The binder covers a mostly helical surface of an archaeal DUF5615 domain-containing protein, where glycine, proline and hydrophobic side chains lie among charged ones. It is a 63-residue minibinder that meets this surface mainly through its first two helices.

Target sequence: MRPLYCDESIWIPVADGLRRRGWTIHTTRGESMLGAPDREQLAFAVDNDWVLVTFDDDFLSLVESEQLEHSGIIYVRQAGRDIGDVVKAVDAHLETRSPDDRDIAYC

Starting binder sequence: MEPIYIAIATEVARRNRGKSVPEIAKVLRREFVNFVVYMGESPASARRMARKNVAQYVREHLN

Computed backbone of the complex, before any changes:
Amino acid sequence: MRPLYCDESIWIPVADGLRRRGWTIHTTRGESMLGAPDREQLAFAVDNDWVLVTFDDDFLSLVESEQLEHSGIIYVRQAGRDIGDVVKAVDAHLETRSPDDRDIAYC
Amino acid sequence: MEPIYIAIATEVARRNRGKSVPEIAKVLRREFVNFVVYMGESPASARRMARKNVAQYVREHLN
């Protein structure tokens, strides 16, 4: 599985929980990208060949409206979920995701 | 307290700002149990760990 890049919308313990499950996780904070515009965050993930993980559907709108290339996006619905629920949803998707999958997934 | 549990508690407290300490503690217990069970602990073990970590967090941060 290619490394994941969590934008600032992803709760900190979600990233930590996924790391504990064995996934390679990078974060906006860990990469000193806090405050960078969504386009720059997306480009950073593309440059590193990382899969972007986000609660924010603005990335999906951006890709569609500007027809941007990307290296994969995992859009995670946060409403009504505890931290463990989010970790479970993303982990379950990753267990079945192909290493070469560059599609948008909805978790 | 392990860093992961500190991170969970911090996020729970942020999301429940303004609620009473007992109310935050209740949410925190649920969040710890749910997380720890998913990580592979039995429900009984998860409840014991949650009680300990919630008590410590309340004492040290919410007092």

All structures and effects on binding described here come from computation, not experiment. Each variant makes one replacement in the binder and is compared with the running best, initially the starting design.

## Phenylalanine 35 to tryptophan

Binder Phe35, in the second helix, rests against target Gly17. The predicted affinity with tryptophan falls far below that of the running best. No reliable bound arrangement emerges. Glycine lets a ring approach the target backbone closely, and the larger indole probably does not fit that space.

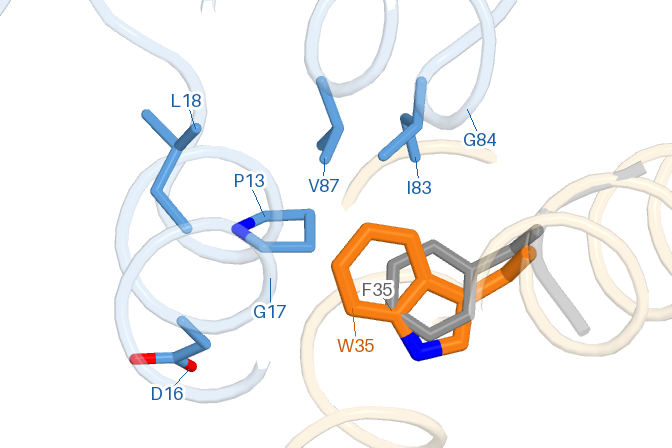
Phenylalanine 35 (gray) to tryptophan (orange), overlaid on the earlier pose, with target residues including Gly17, Ile83 and Val87 in blue. Here and below, any dashes link polar atoms that lie close in one sampled model; a bond that most other predictions lack is treated as absent in the text.

## Tyrosine 38 to arginine

Binder Tyr38, also in the second helix, lies against target Arg21, Val87, Lys88 and Asp91, and hydrogen bonds to the last. With arginine, the binder is predicted to grip the target far worse. Its placement becomes uncertain, possibly because a flexible cation near Arg21 and Lys88 substitutes poorly for a packed ring.

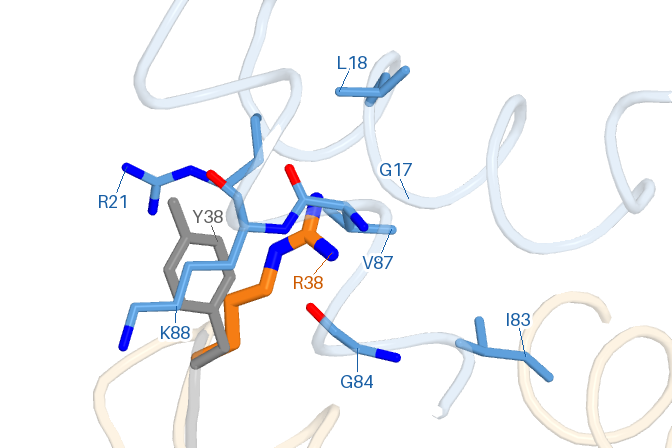
Tyrosine 38 to arginine, overlaid on the earlier pose near target Arg21, Val87 and Lys88.

## Asparagine 34 to tyrosine

From the second helix, binder Asn34 hydrogen bonds to target Asp85. With tyrosine, the binder is expected to bind much less tightly. The modelled complex is too uncertain to assign contacts, but a long, rigid ring probably cannot reproduce the short amide's bond.

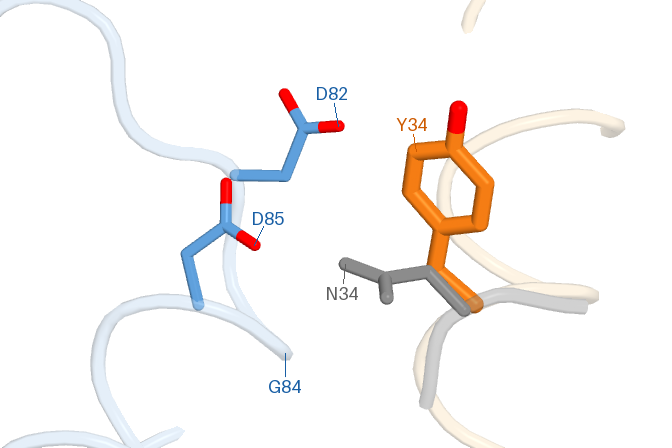
Asparagine 34 to tyrosine, beside target Asp82, Gly84 and Asp85.

## Asparagine 34 to isoleucine

This variant exchanges the same amide, the partner of target Asp85, for a branched hydrocarbon. Relative to the running best, isoleucine makes the predicted interaction far weaker. No dependable binding mode results. Isoleucine is fairly compact but its side chain cannot hydrogen bond, suggesting that modest size alone is insufficient here.

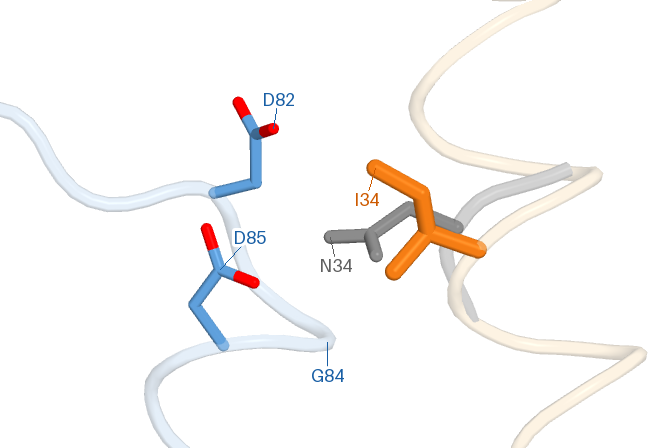
Asparagine 34 to isoleucine, beside target Asp82, Gly84 and Asp85.

## Tyrosine 38 to aspartate

The binder's Tyr38 ring spans target Arg21, Val87, Lys88 and Asp91. The computed affinity conferred by aspartate trails that of the running best by a wide margin. The binder has no well-defined position. Any attraction to the two basic residues is probably outweighed by lost packing and repulsion from Asp91.

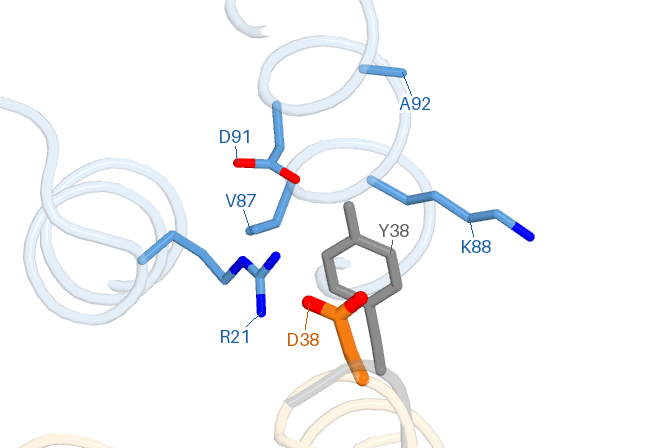
Tyrosine 38 to aspartate, overlaid on the earlier pose near target Arg21, Lys88 and Asp91.

## Glutamate 11 to glutamine

Binder Glu11, in the first helix, touches target Trp11, Pro13 and Ile83. With glutamine, the modelled grip on the target is much poorer. No trustworthy complex is obtained. The two side chains have similar shapes, so the carboxylate's charge or hydrogen bonding may matter, although the original contacts do not explain the loss.

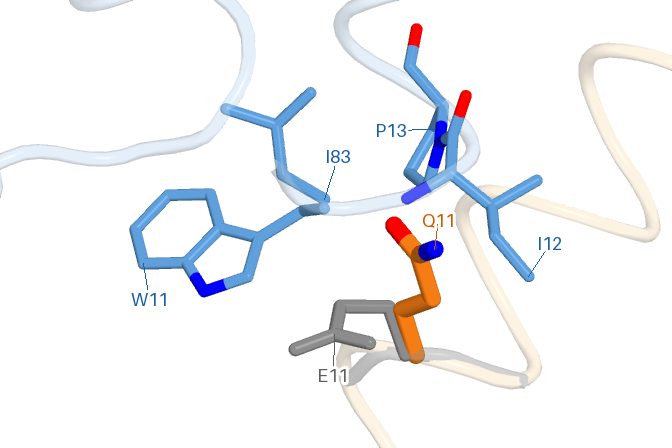
Glutamate 11 to glutamine, overlaid on the earlier pose near target Trp11, Pro13 and Ile83.

## Glutamate 2 to lysine

Glu2, in the binder's opening loop, forms a salt bridge with target Arg20. With lysine, the binder is expected to bind far less tightly. Its orientation is unresolved, and the charge reversal likely turns an attraction into a repulsion.

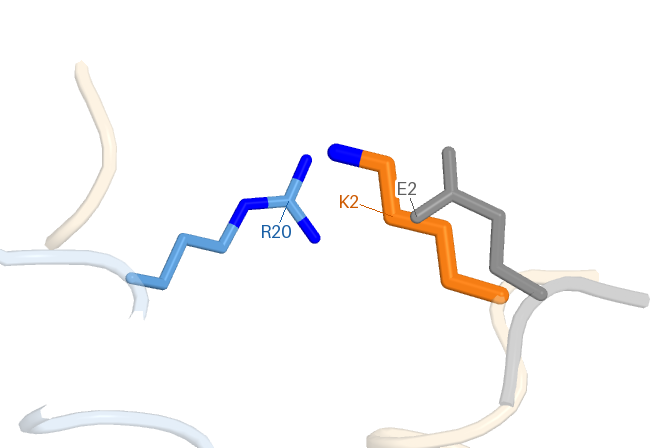
Glutamate 2 to lysine, overlaid on the earlier pose near target Arg20.

## Tyrosine 38 to phenylalanine

This replacement removes the hydroxyl through which binder Tyr38 hydrogen bonds to target Asp91. Relative to the running best, phenylalanine makes the predicted interaction far stronger, and it is carried forward. The ring still contacts target Arg21, Val87, Lys88 and Asp91, without the hydrogen bond. Packing against valine and the hydrocarbon portions of the charged side chains appears to be what counts. The hydroxyl's bond may not have repaid the cost of shedding water.

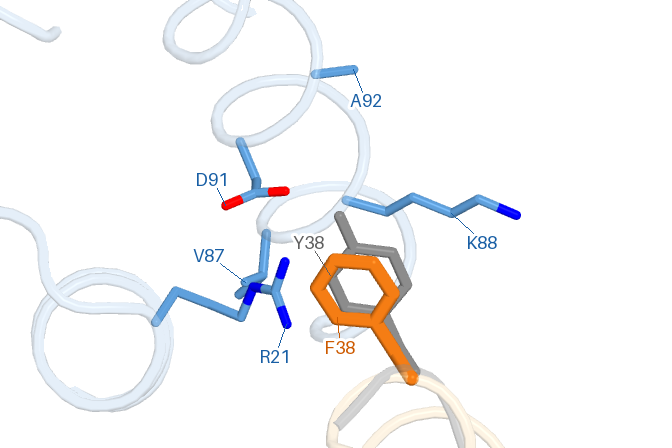
Tyrosine 38 to phenylalanine, among target Arg21, Val87, Lys88 and Asp91.

## Tyrosine 57 to tryptophan

Binder Tyr57, in the third helix, has no persistent contact with the target. The predicted affinity conferred by tryptophan exceeds that of the running best, and the replacement is kept. Trp57 also stays off the interface, but binder Phe35 gains contact with target Ile83. Meanwhile, binder Ile4 leaves target Pro13, binder Arg15 loses its hydrogen bond to the target Arg81 backbone, and binder Arg30 loses its salt bridge to target Asp82. A subtle shift of the helices may be responsible, though these contacts do not establish the cause.

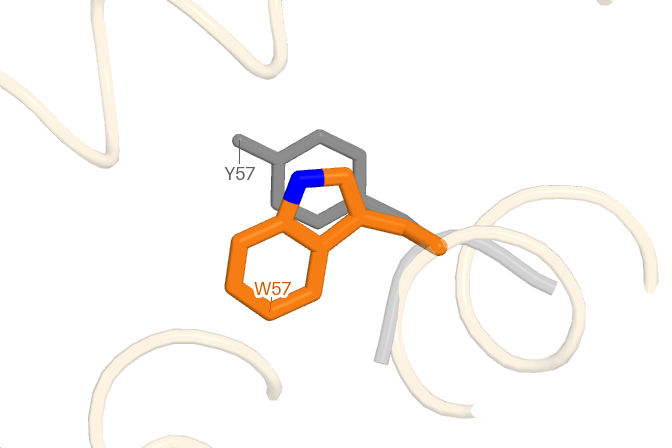
Tyrosine 57 to tryptophan, with no target residue near enough to draw.

## Tyrosine 5 to tryptophan

Binder Tyr5, in the first helix, only grazes target Arg20. With tryptophan, the binder is predicted to hold the target far worse. It cannot be placed reliably. So marginal a contact does not explain the loss, which might instead reflect disturbed packing within the binder.

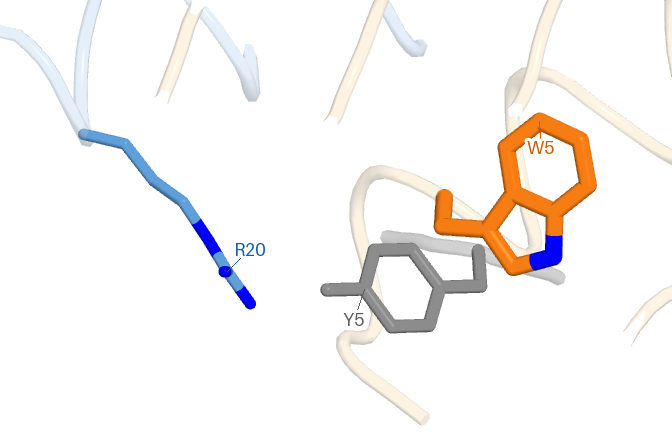
Tyrosine 5 to tryptophan, overlaid on the earlier pose near target Arg20.

## Phenylalanine 38 to glutamine

Binder Phe38 sits among target Arg21, Val87, Lys88 and Asp91. With glutamine, the binder is expected to bind much less tightly. No convincing complex forms in the model. Since glutamine is neutral, loss of the ring may also account for much of the effect of arginine and aspartate here.

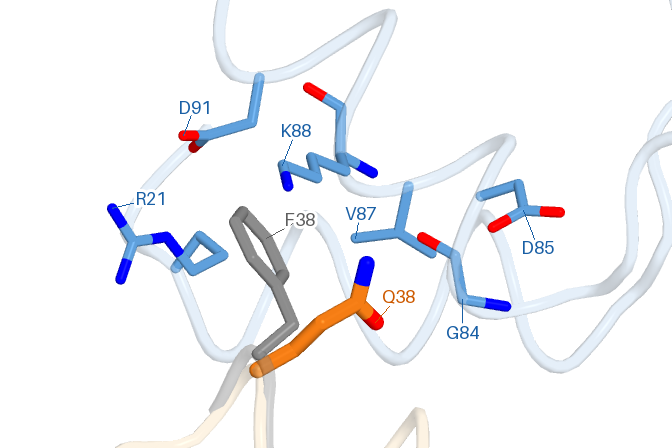
Phenylalanine 38 to glutamine, overlaid on the earlier pose near target Arg21, Val87 and Lys88.

## Phenylalanine 38 to tryptophan

This variant enlarges the binder ring that meets target Arg21, Val87, Lys88 and Asp91. Relative to the running best, tryptophan makes the computed interaction far weaker. Trp38 touches the same residues, while neighboring binder Met39 loses target Gly17 and gains target Arg20. The extra bulk may displace that neighbor, suggesting that ring size matters as well as aromatic character.

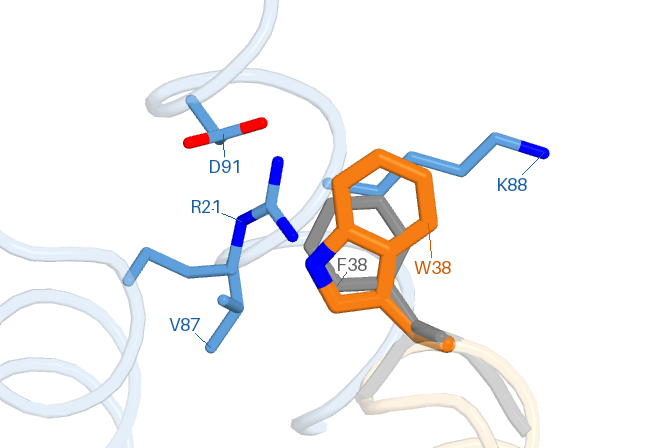
Phenylalanine 38 to tryptophan, among target Arg21, Val87, Lys88 and Asp91.

## Glutamate 31 to histidine

Binder Glu31, in the second helix, lies against the like-charged target Asp82 and hydrogen bonds to the backbone of target Ile83. The predicted affinity with histidine falls far short of that of the running best. The bound geometry is uncertain. The backbone bond is plausibly worth more than any relief from charge repulsion.

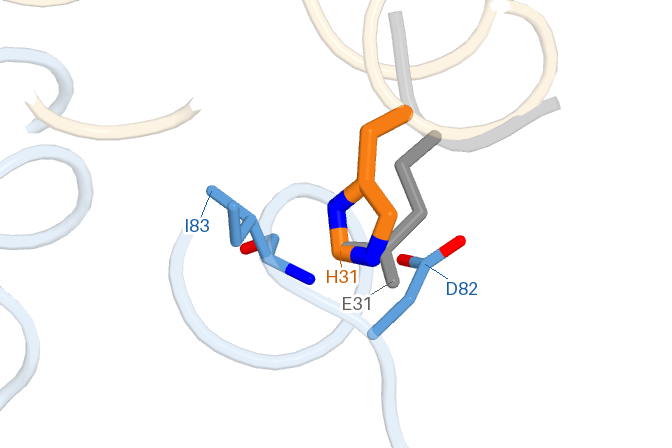
Glutamate 31 to histidine, overlaid on the earlier pose near target Asp82 and Ile83.

## Asparagine 34 to arginine

In the running best, binder Asn34 hydrogen bonds to target Asp82 and Asp85 and rests against the former. With arginine, the modelled grip is far worse. No clear pose emerges despite the complementary charge. Together with tyrosine and isoleucine, this suggests that the position needs a side chain both short and polar.

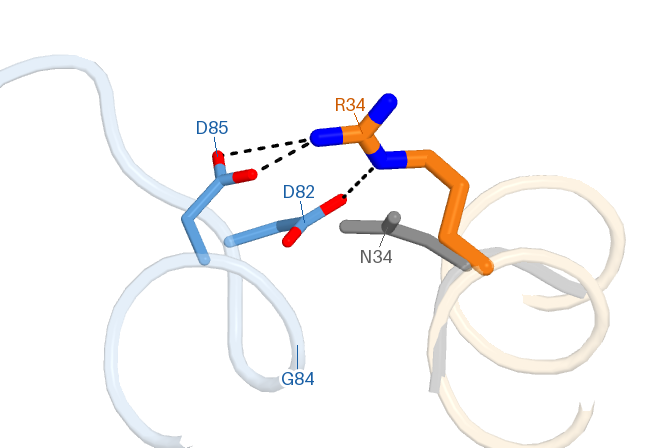
Asparagine 34 to arginine, beside target Asp82, Gly84 and Asp85.

## Leucine 28 to methionine

Binder Leu28 lies in the second helix without consistently touching the target. With methionine, the binder is expected to bind more tightly, and this variant becomes the running best. Met28 makes no lasting target contact either, but binder Asn34 gains a hydrogen bond to target Lys88, and binder Phe35 reaches target Val87. The flexible, unbranched side chain may let the helix settle more favorably.

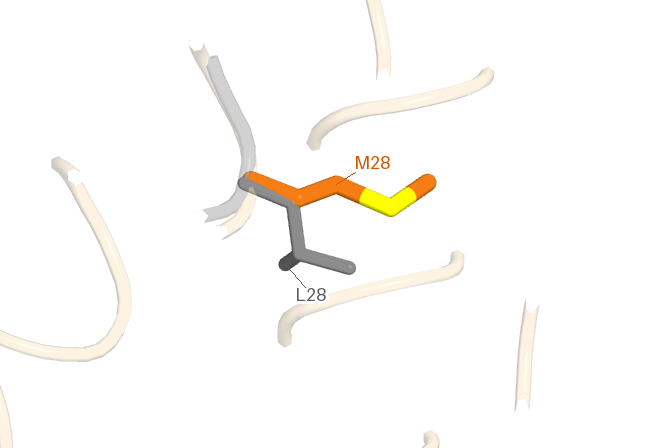
Leucine 28 to methionine, with no target residue close enough to show.

## Methionine 39 to phenylalanine

Binder Met39, in the second helix, contacts target Gly17, Arg20 and Arg21. Phenylalanine leaves the predicted interaction about as strong as in the running best and is not adopted. Phe39 covers the same residues, while binder Phe35 loses target Val87. This patch seems to accept either hydrophobic shape.

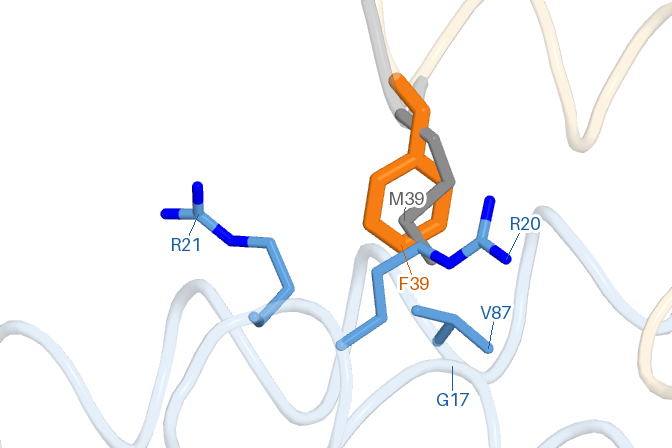
Methionine 39 to phenylalanine, beside target Gly17, Arg20 and Arg21.

## Phenylalanine 38 to arginine

Binder Phe38 still lies against target Arg21, Val87, Lys88 and Asp91. The computed affinity conferred by arginine is far below that of the running best. As with the earlier arginine here, the binder finds no definite position, consistent with a preference for a compact nonpolar ring.

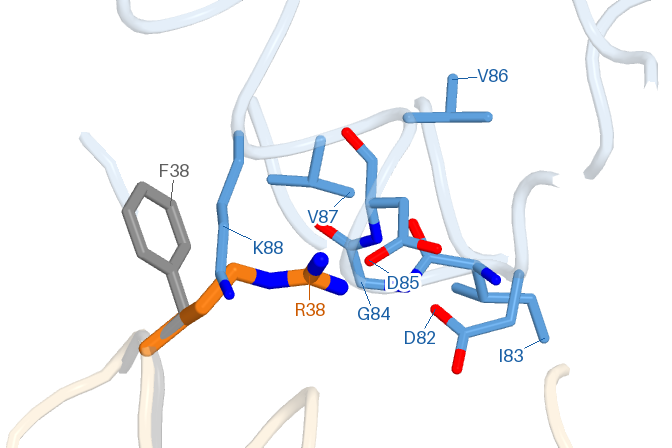
Phenylalanine 38 to arginine, overlaid on the earlier pose near target Asp85, Val87 and Lys88.

## Alanine 9 to phenylalanine

Binder Ala9, in the first helix, makes no sustained target contact. With phenylalanine, the binder is predicted to grip about equally well, and alanine stays. Phe9 does not engage the target either, which probably explains why the added bulk matters little.

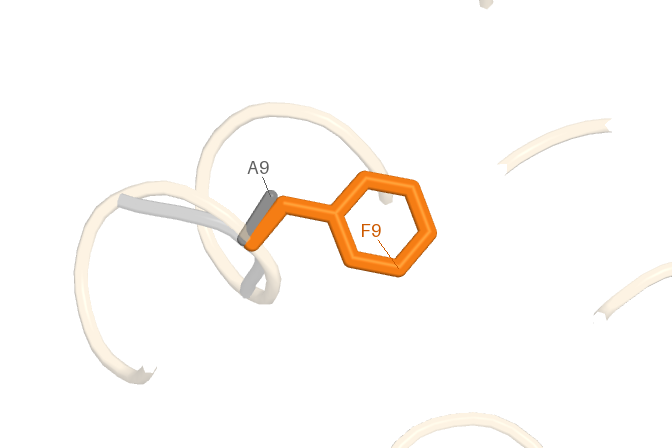
Alanine 9 to phenylalanine, with no target residue near enough to draw.

## The final design and the target's preferences

The best design overall combines tyrosine 38 to phenylalanine, tyrosine 57 to tryptophan and leucine 28 to methionine. Its interface is modelled with confidence, and its predicted binding is far stronger than that of the starting design.

Final binder sequence: MEPIYIAIATEVARRNRGKSVPEIAKVMRREFVNFVVFMGESPASARRMARKNVAQWVREHLN

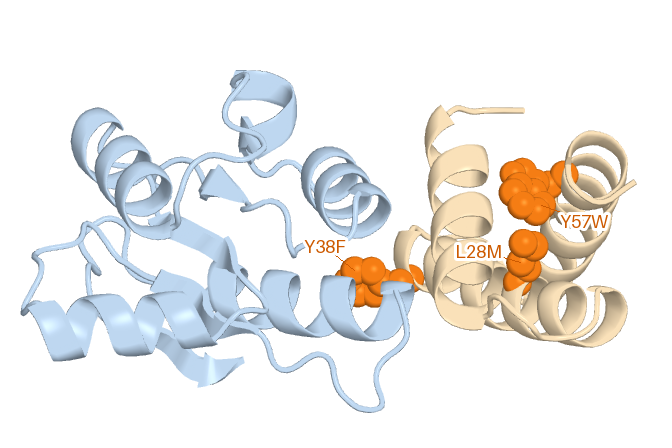
The final complex, with the target pale blue, the binder pale orange and side chains that differ from the start as orange spheres.

The predictions favor a closely fitted hydrophobic face on the binder's second helix. Phenylalanine is the best residue tried at position 38, against target Arg21, Val87, Lys88 and Asp91, and at position 35, against target Gly17, Ile83 and Val87. Position 39 accepts methionine or phenylalanine.

Around this face, they favor specific polar partners: binder Asn34 for target Asp82, Asp85 and Lys88, binder Glu31 for the target Ile83 backbone, binder Glu11 for a hydrogen bond to target Trp11, and binder Glu2 for target Arg20. Binder Ile4, Ala7, Ile8 and Arg15 add packing, but their alternatives are untested. Replacements outside the interface, as at positions 28 and 57, can improve predicted binding, apparently indirectly.

The predictions disfavor tryptophan at binder positions 5, 35 and 38, polar or charged groups at 38, long or nonpolar side chains at 34, and the tested replacements of the glutamates at 2, 11 and 31, even where a neighboring charge makes the exchange look attractive.